# Reshaping a nanobody against a Clostridium DUF3284 protein

Target, a DUF3284 domain-containing protein: MKASASLNYKVEEVFKVFIKAAKRDFKDFDKEDPIGCKIVKKIYSGSRPMECTVEITDYEENAKYEITTTYGDVSCKSTYSFIQKSDGITLINFEEDQGTKGLFSSGTLWLQRIMAKKQFKIRFNGLIEELSNQLKTYTDNVKKSTKESEEIQDN

Starting nanobody: DVQLVESGGGLVQPGGSLRLSCAASGFTSNNFFMGWFRQAPGKEREFIGAIDWDTGDTYYAVSEKGRFTISRDNSKNTLYLQMNSLRPEDTAVYYCAAILFDAFSPFLIPRIYWGQGTLVTVSS

This is the structural model for those sequences.
Amino acid sequence: MKASASLNYKVEEVFKVFIKAAKRDFKDFDKEDPIGCKIVKKIYSGSRPMECTVEITDYEENAKYEITTTYGDVSCKSTYSFIQKSDGITLINFEEDQGTKGLFSSGTLWLQRIMAKKQFKIRFNGLIEELSNQLKTYTDNVKKSTKESEEIQDN
Amino acid sequence: DVQLVESGGGLVQPGGSLRLSCAASGFTSNNFFMGWFRQAPGKEREFIGAIDWDTGDTYYAVSEKGRFTISRDNSKNTLYLQMNSLRPEDTAVYYCAAILFDAFSPFLIPRIYWGQGTLVTVSS
């Protein structure tokens, strides 16, 4: 499944705000070497808890963020790429593999795939909306700090 | 917090009908699915059907063959299961479920909230 959106911000701004939100789940997030950072979550399917591992498997500052989720014998990659289209415009690409194993009960993979396709679009659109909101706040704060610094230098 | 409360279970004769209800609360949007499952003694939990809470689109397990109907009342935040032509093999605990996804979660890891269940017994 693939989705894309353009944001009217520089790639450095977009990536910084994205990573701030994305890293909140990782206790040991290392800004210098994020690859290999992981968290274990429990997933409940009916009455049987199962573990999943979410690991950062690729990272390139201002360009790429990839996680791999492992659940039993199944793994799924979620890849975000960031491309500067022009000065002040960033293209975000999101690509995610669809799982092949049911999470609820035997024989419900078809329903899970229907839910996943709809939720993929909703999740991506929600991410873009949240990023846009946070980018506006970030940019407003940078403008305020720059104005204050310029006033100090003029004095 | 999401909370689900089932009601409407009980004893019914073969060929009879029952309507189960699931009162839902604690949602911040309509962007989720709700569904009905059942578990007969000694069996795994079985999917019956689901509804996309945003669009109202319904989805059924193939085995139900039109005896069961899922509906909702948005004004009451309530999910329904209408069961007709009941048979002894429909005897089970019936569960309501809500299925949500986080913006940053992998698409394979939904959050599932379960009700406590309501017992349906189909017997003479």

The nanobody's CDR1, CDR2 and framework meet a largely helical target surface around Leu111, Met115, Lys118 and Ile122, while CDR3 reaches strands bearing target Thr69 and Cys76. Numbering is sequential along each chain, with no antibody scheme, and every replacement is in the binder. All structures and binding effects are computed, not measured.

## 1. Asn31→Gln

CDR1's Asn31 rests against target Ile122. Does glutamine make a tighter or looser binder?

Neither; predicted affinity is about the same. The longer amide keeps that contact, and the starting sequence remains the working design.

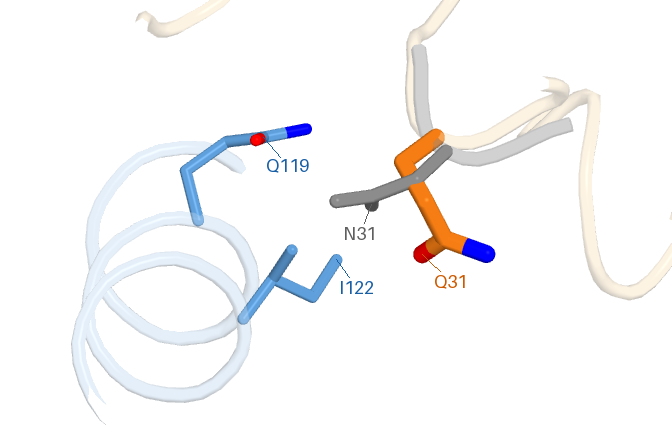
Asn31→Gln, with the old side chain gray, the new one orange, and target Gln119 and Ile122 blue. Throughout, dashed lines are the polar contacts of just the one model drawn; the description keeps to bonds found in a majority of the models.

## 2. Phe33→Leu + Phe101→Trp + Asp102→Arg

CDR1's Phe33 covers target Met115, Lys118 and Gln119; in CDR3, Phe101 meets target Gln119 and Asp102 grazes Arg123. Does this variant outperform the working design?

No, it is predicted to underperform. No reliable pose emerges, so contacts cannot explain why.

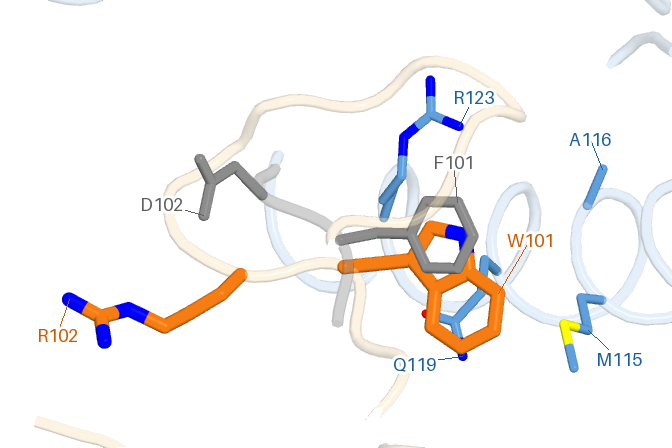
Phe101→Trp + Asp102→Arg, overlaid on the earlier pose, near target Gln119 and Arg123.

## 3. Phe107→Glu

CDR3's Phe107 touches target Cys76 and Gly99. Does glutamate improve or spoil binding?

It seems to do neither in the prediction, and is not kept. In a shifted pose, Glu107 meets target Val54 and forms a salt bridge with Lys41, perhaps offsetting the lost ring.

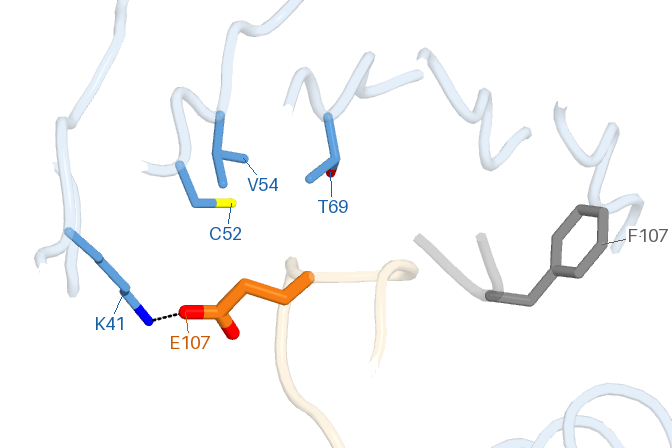
Phe107→Glu near target Lys41 and Val54.

## 4. Ala103→Pro + Phe104→Tyr + Pro110→Phe

These CDR3 residues respectively graze target Arg123, contact Leu127 and contact Leu103. What is the impact of replacing them?

Most likely negligible, as modelled, so the working design stands. The pose moves: Pro103 and Tyr104 meet target Ile122, and Phe110 adds target Gln112 and Met115. Contacts lost by binder Asn31 and Tyr59 may cancel these gains.

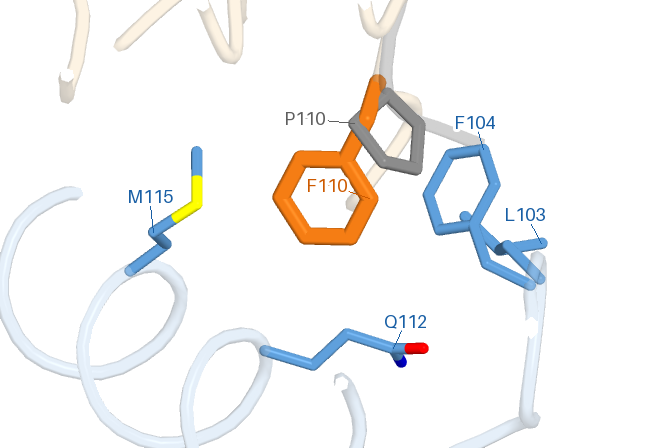
Pro110→Phe near target Leu103, Gln112 and Met115.

## 5. Phe101→Tyr + Phe107→Arg + Ile109→Asn

Phe101 touches target Gln119, Phe107 touches target Cys76 and Gly99, and Ile109 has no stable partner. Do these CDR3 replacements leave affinity intact?

No, predicted affinity drops. Without a dependable pose, the cause stays open.

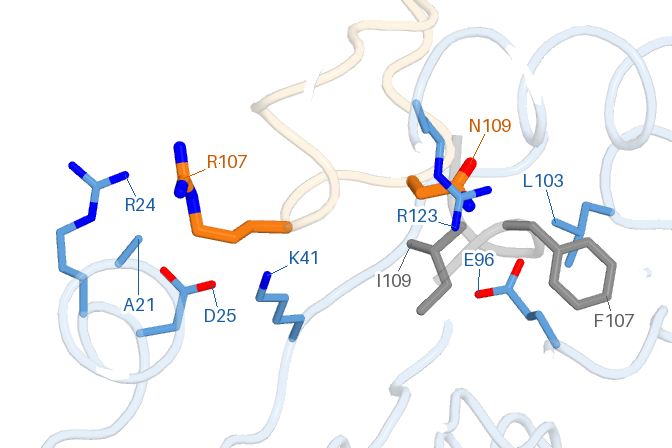
Phe107→Arg + Ile109→Asn, overlaid on the earlier pose, near target Asp25, Lys41 and Leu103.

## 6. Leu108→Pro

CDR3's Leu108 lies against target Gln98. Does proline improve, impair or maintain binding?

It improves predicted binding and enters the working design. The binder resettles with Pro108 against target Thr69, Cys76 and Glu96, while Phe101 and Ala103 reach target Ile122. Proline restricts the backbone, possibly holding the loop in a shape that fits the strands.

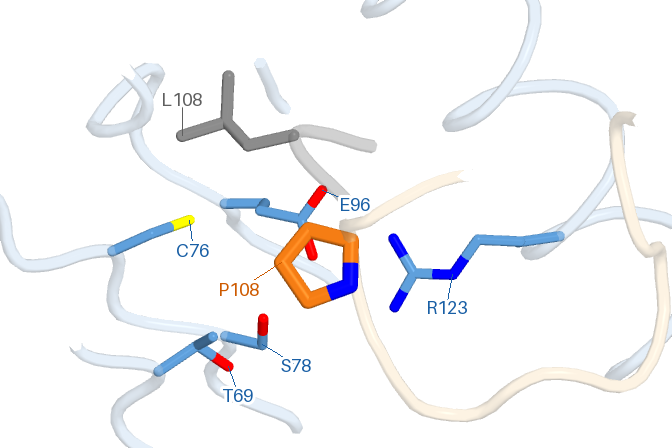
Leu108→Pro near target Thr69, Cys76 and Glu96.

## 7. Pro110→Phe

Pro110 now only brushes target Leu103 and Gln119. Is the phenylalanine variant tighter or looser?

Looser, by prediction. Phe110 contacts target Leu103 and Met115, but the pose shifts and binder Pro106 loses its backbone hydrogen bond to target Arg123. Fitting the ring may disturb the loop's new arrangement.

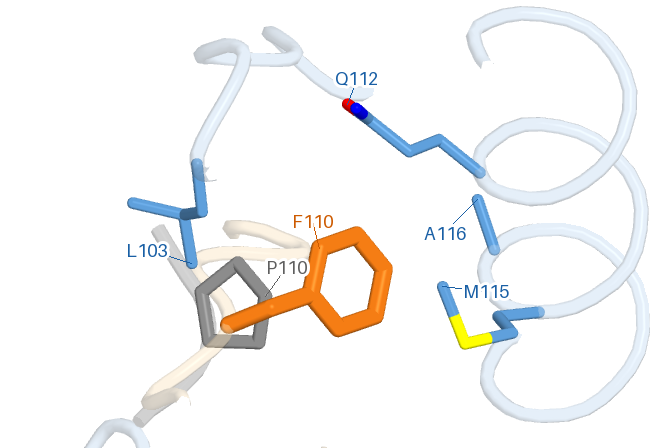
Pro110→Phe near target Leu103 and Met115.

## 8. Phe104→Gly + Ile109→Phe + Arg111→Lys

In CDR3, Phe104 skims target Gly126 and Glu130, Ile109 contacts target Ile43 and Thr69, and Arg111 has no regular partner. Does this variant outperform the working design?

Yes, it is predicted to, and all three replacements carry forward. Phe109 adds target Cys52, Tyr71 and Leu103, Gly104 hydrogen-bonds backbone to backbone with target Arg123, and Lys111 grazes target Ile43. Fuller hydrophobic packing and a closer backbone approach may both help, though neither is isolated here.

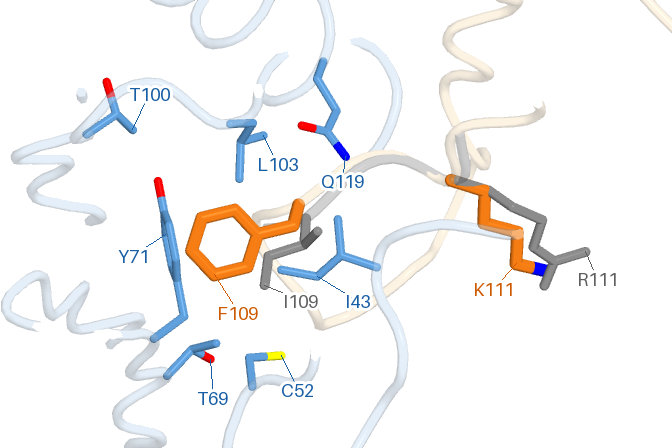
Ile109→Phe + Arg111→Lys near target Ile43, Cys52 and Tyr71.

## 9. Tyr59→Trp + Pro108→Trp + Phe109→Trp

CDR2's Tyr59 lies on target Trp110, Leu111 and Ile114, while binder Pro108 and Phe109 cover the strands around target Thr69. Do three tryptophans improve or spoil binding?

They spoil predicted binding badly. Trp59 keeps its partners, but the pose changes: Trp108 moves to target Gln98, and Trp109 loses target Cys52, Thr69 and Leu103. The two CDR3 rings are probably too bulky together.

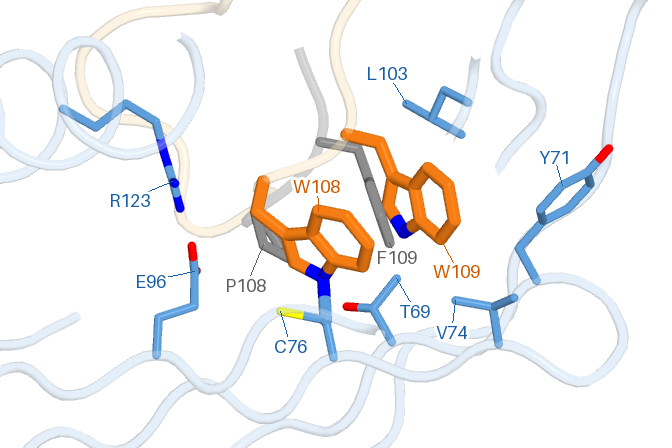
Pro108→Trp + Phe109→Trp near target Thr69, Tyr71 and Cys76.

## 10. Asp52→Trp + Gly104→Glu + Phe107→Arg

CDR2's Asp52 forms a salt bridge with target Lys118. Gly104 and Phe107 hydrogen-bond to target Arg123, and the ring sits among target Asp25, Ile39, Lys41, Val54 and Ile67. How do the replacements affect binding?

Very negatively, the prediction suggests. No trustworthy pose results, although losing the salt bridge, glycine's flexibility or the ring's packing could each hurt.

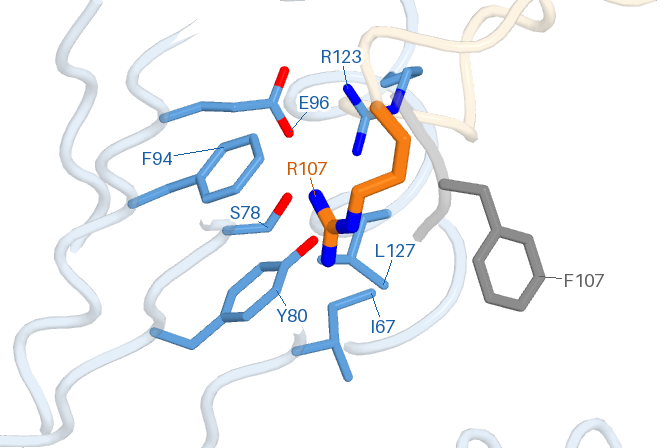
Phe107→Arg, overlaid on the earlier pose, near target Ile67, Tyr80 and Arg123.

## 11. Phe109→Glu + Pro110→Phe + Ile112→Tyr

Phe109 covers the target's Ile43 patch, and Pro110 meets target Leu103 and Gln119. CDR3's Ile112 touches target Leu103 and Phe104 and bonds to the Ser45 backbone. Is affinity intact after this step?

No, computed affinity falls. In an altered pose, Glu109 hydrogen-bonds to target Ser45, Phe110 meets target Met115 and Ala116, and Tyr112 hardly makes contact. Abandoning hydrophobic partners plausibly contributes.

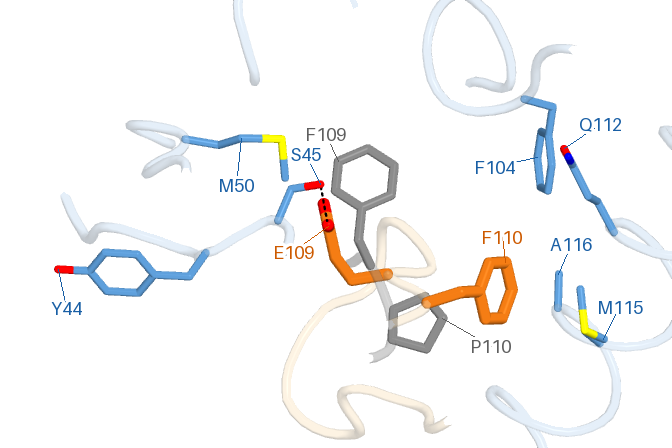
Phe109→Glu + Pro110→Phe near target Ser45, Met115 and Ala116.

## 12. Phe109→Val

Phe109 spans target Ile43, Cys52, Thr69, Tyr71 and Leu103. Does valine improve, impair or maintain binding?

It is expected to impair it. Val109 retains only target Ile43 and Tyr71, and neighbouring Phe107 also loses contacts. This lone replacement suggests the position needs reach as well as hydrophobicity.

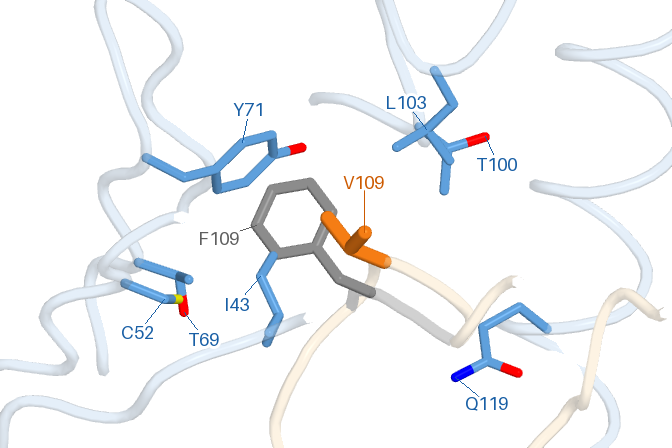
Phe109→Val near target Ile43, Cys52 and Tyr71.

## 13. Leu100→Glu

CDR3's Leu100 makes no lasting target contact. Does glutamate tighten or loosen binding?

Neither; predicted affinity roughly matches the working design, which keeps leucine. Glu100 finds no partner either, which probably explains the indifference.

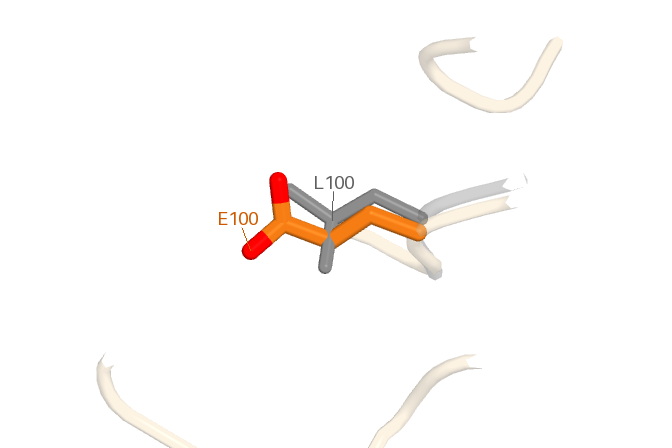
Leu100→Glu, with no target residue close enough to draw.

## 14. Pro106→Ile + Phe109→Tyr + Pro110→Ser

Pro106's backbone bonds to target Arg123, Phe109 occupies the target's Ile43 patch, and Pro110 touches target Leu103 and Gln119. Does this variant outperform the working design?

No, it underperforms in the model. Ile106 keeps the bond and gains packing, including target Tyr80 and Leu127, but Tyr109 retains only target Ile43 and Ser110 merely brushes target Gln119. The losses apparently outweigh the gains.

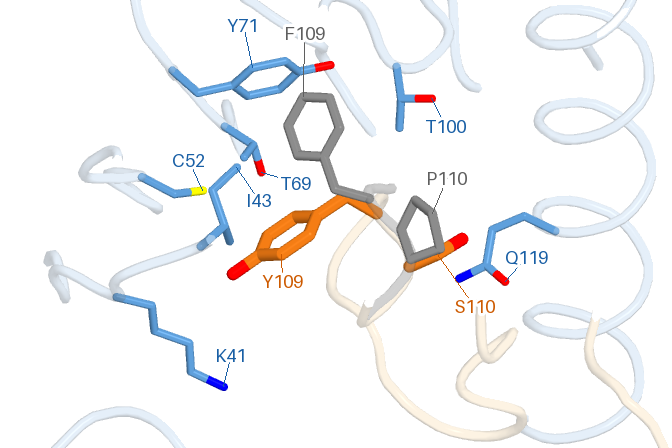
Phe109→Tyr + Pro110→Ser near target Ile43, Thr69 and Gln119.

## 15. Ala50→Gly + Pro108→Asp + Ile112→Gly

CDR2's Ala50 grazes target Leu111, Pro108 rests on target Thr69 and Cys76, and Ile112 engages target Ser45, Leu103 and Phe104. Does this step improve or spoil binding?

It tends to spoil predicted binding. The pose shifts, and Asp108 pairs with target Lys41 but approaches the like-charged Asp25, while the glycines make little or no contact. Repulsion and lost packing may both matter.

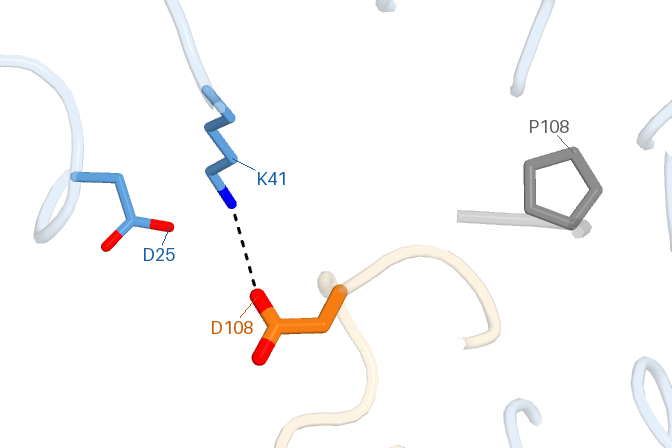
Pro108→Asp near target Asp25 and Lys41.

## 16. Thr55→Asp + Asp102→Glu + Ala103→Pro

CDR2's Thr55 skims target Lys118; Asp102 brushes target Arg123, and Ala103 grazes target Ile122 and Gly126. What impact do these replacements have?

A positive one, by prediction, and all three are kept. Asp55 forms a salt bridge with target Lys118 as binder Asp54 loses its own. Pro103 settles on target Ile122, while Glu102 stays peripheral. Better charge placement or a stiffer loop could be responsible.

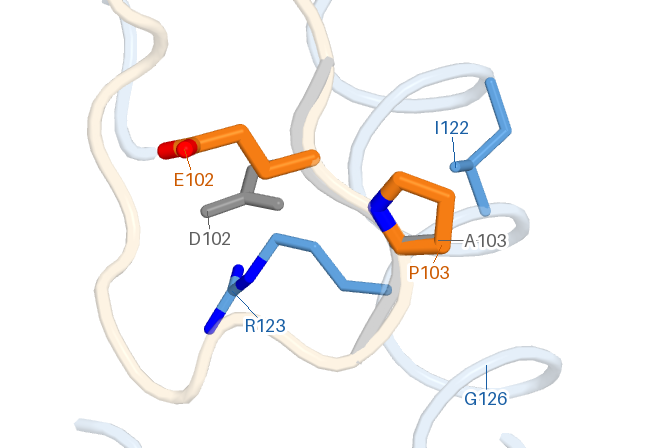
Asp102→Glu + Ala103→Pro near target Ile122, Arg123 and Gly126.

## Which design comes out best?

The design combining steps 6, 8 and 16, predicted to bind far better than the start: DVQLVESGGGLVQPGGSLRLSCAASGFTSNNFFMGWFRQAPGKEREFIGAIDWDDGDTYYAVSEKGRFTISRDNSKNTLYLQMNSLRPEDTAVYYCAAILFEPGSPFPFPKIYWGQGTLVTVSS

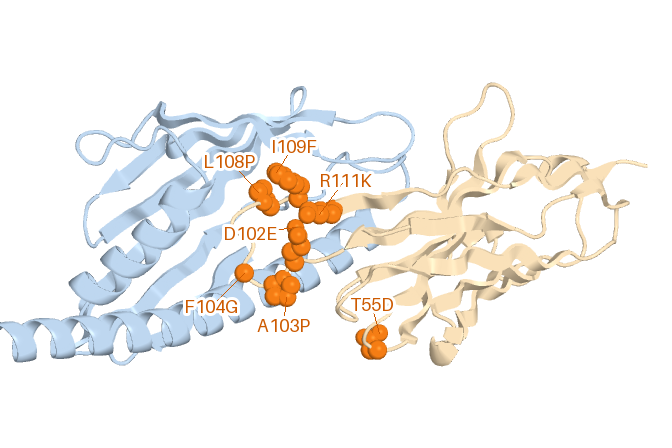
The final complex, target pale blue and binder pale orange, with changed side chains as orange spheres.

## What does this target want from a binder?

Against the target's strands, the predictions favor proline at binder position 108 and phenylalanine at 109, each supported by a single replacement. Binder Phe107 packs alongside, although glutamate is tolerated there in the starting design. The backbone from binder Gly104 through Phe107 hydrogen-bonds to target Arg123, so loop shape probably matters.

Along the helical surface, the favored design offers acidic Asp52 and Asp55 to target Lys118, with aromatic Phe33, Phe47, Tyr59 and Phe101 covering nearby hydrophobic residues. Nonpolar binder Phe37, Ile99 and Ile112 gather around target Phe104.

The predictions disfavor valine at 109 and, with Pro108 present, phenylalanine at 110. Arginine at 107, tryptophan or aspartate at 108, larger or more polar residues at 109, and replacing Asp52 or Ile112 also look risky, though that evidence comes only from combined replacements.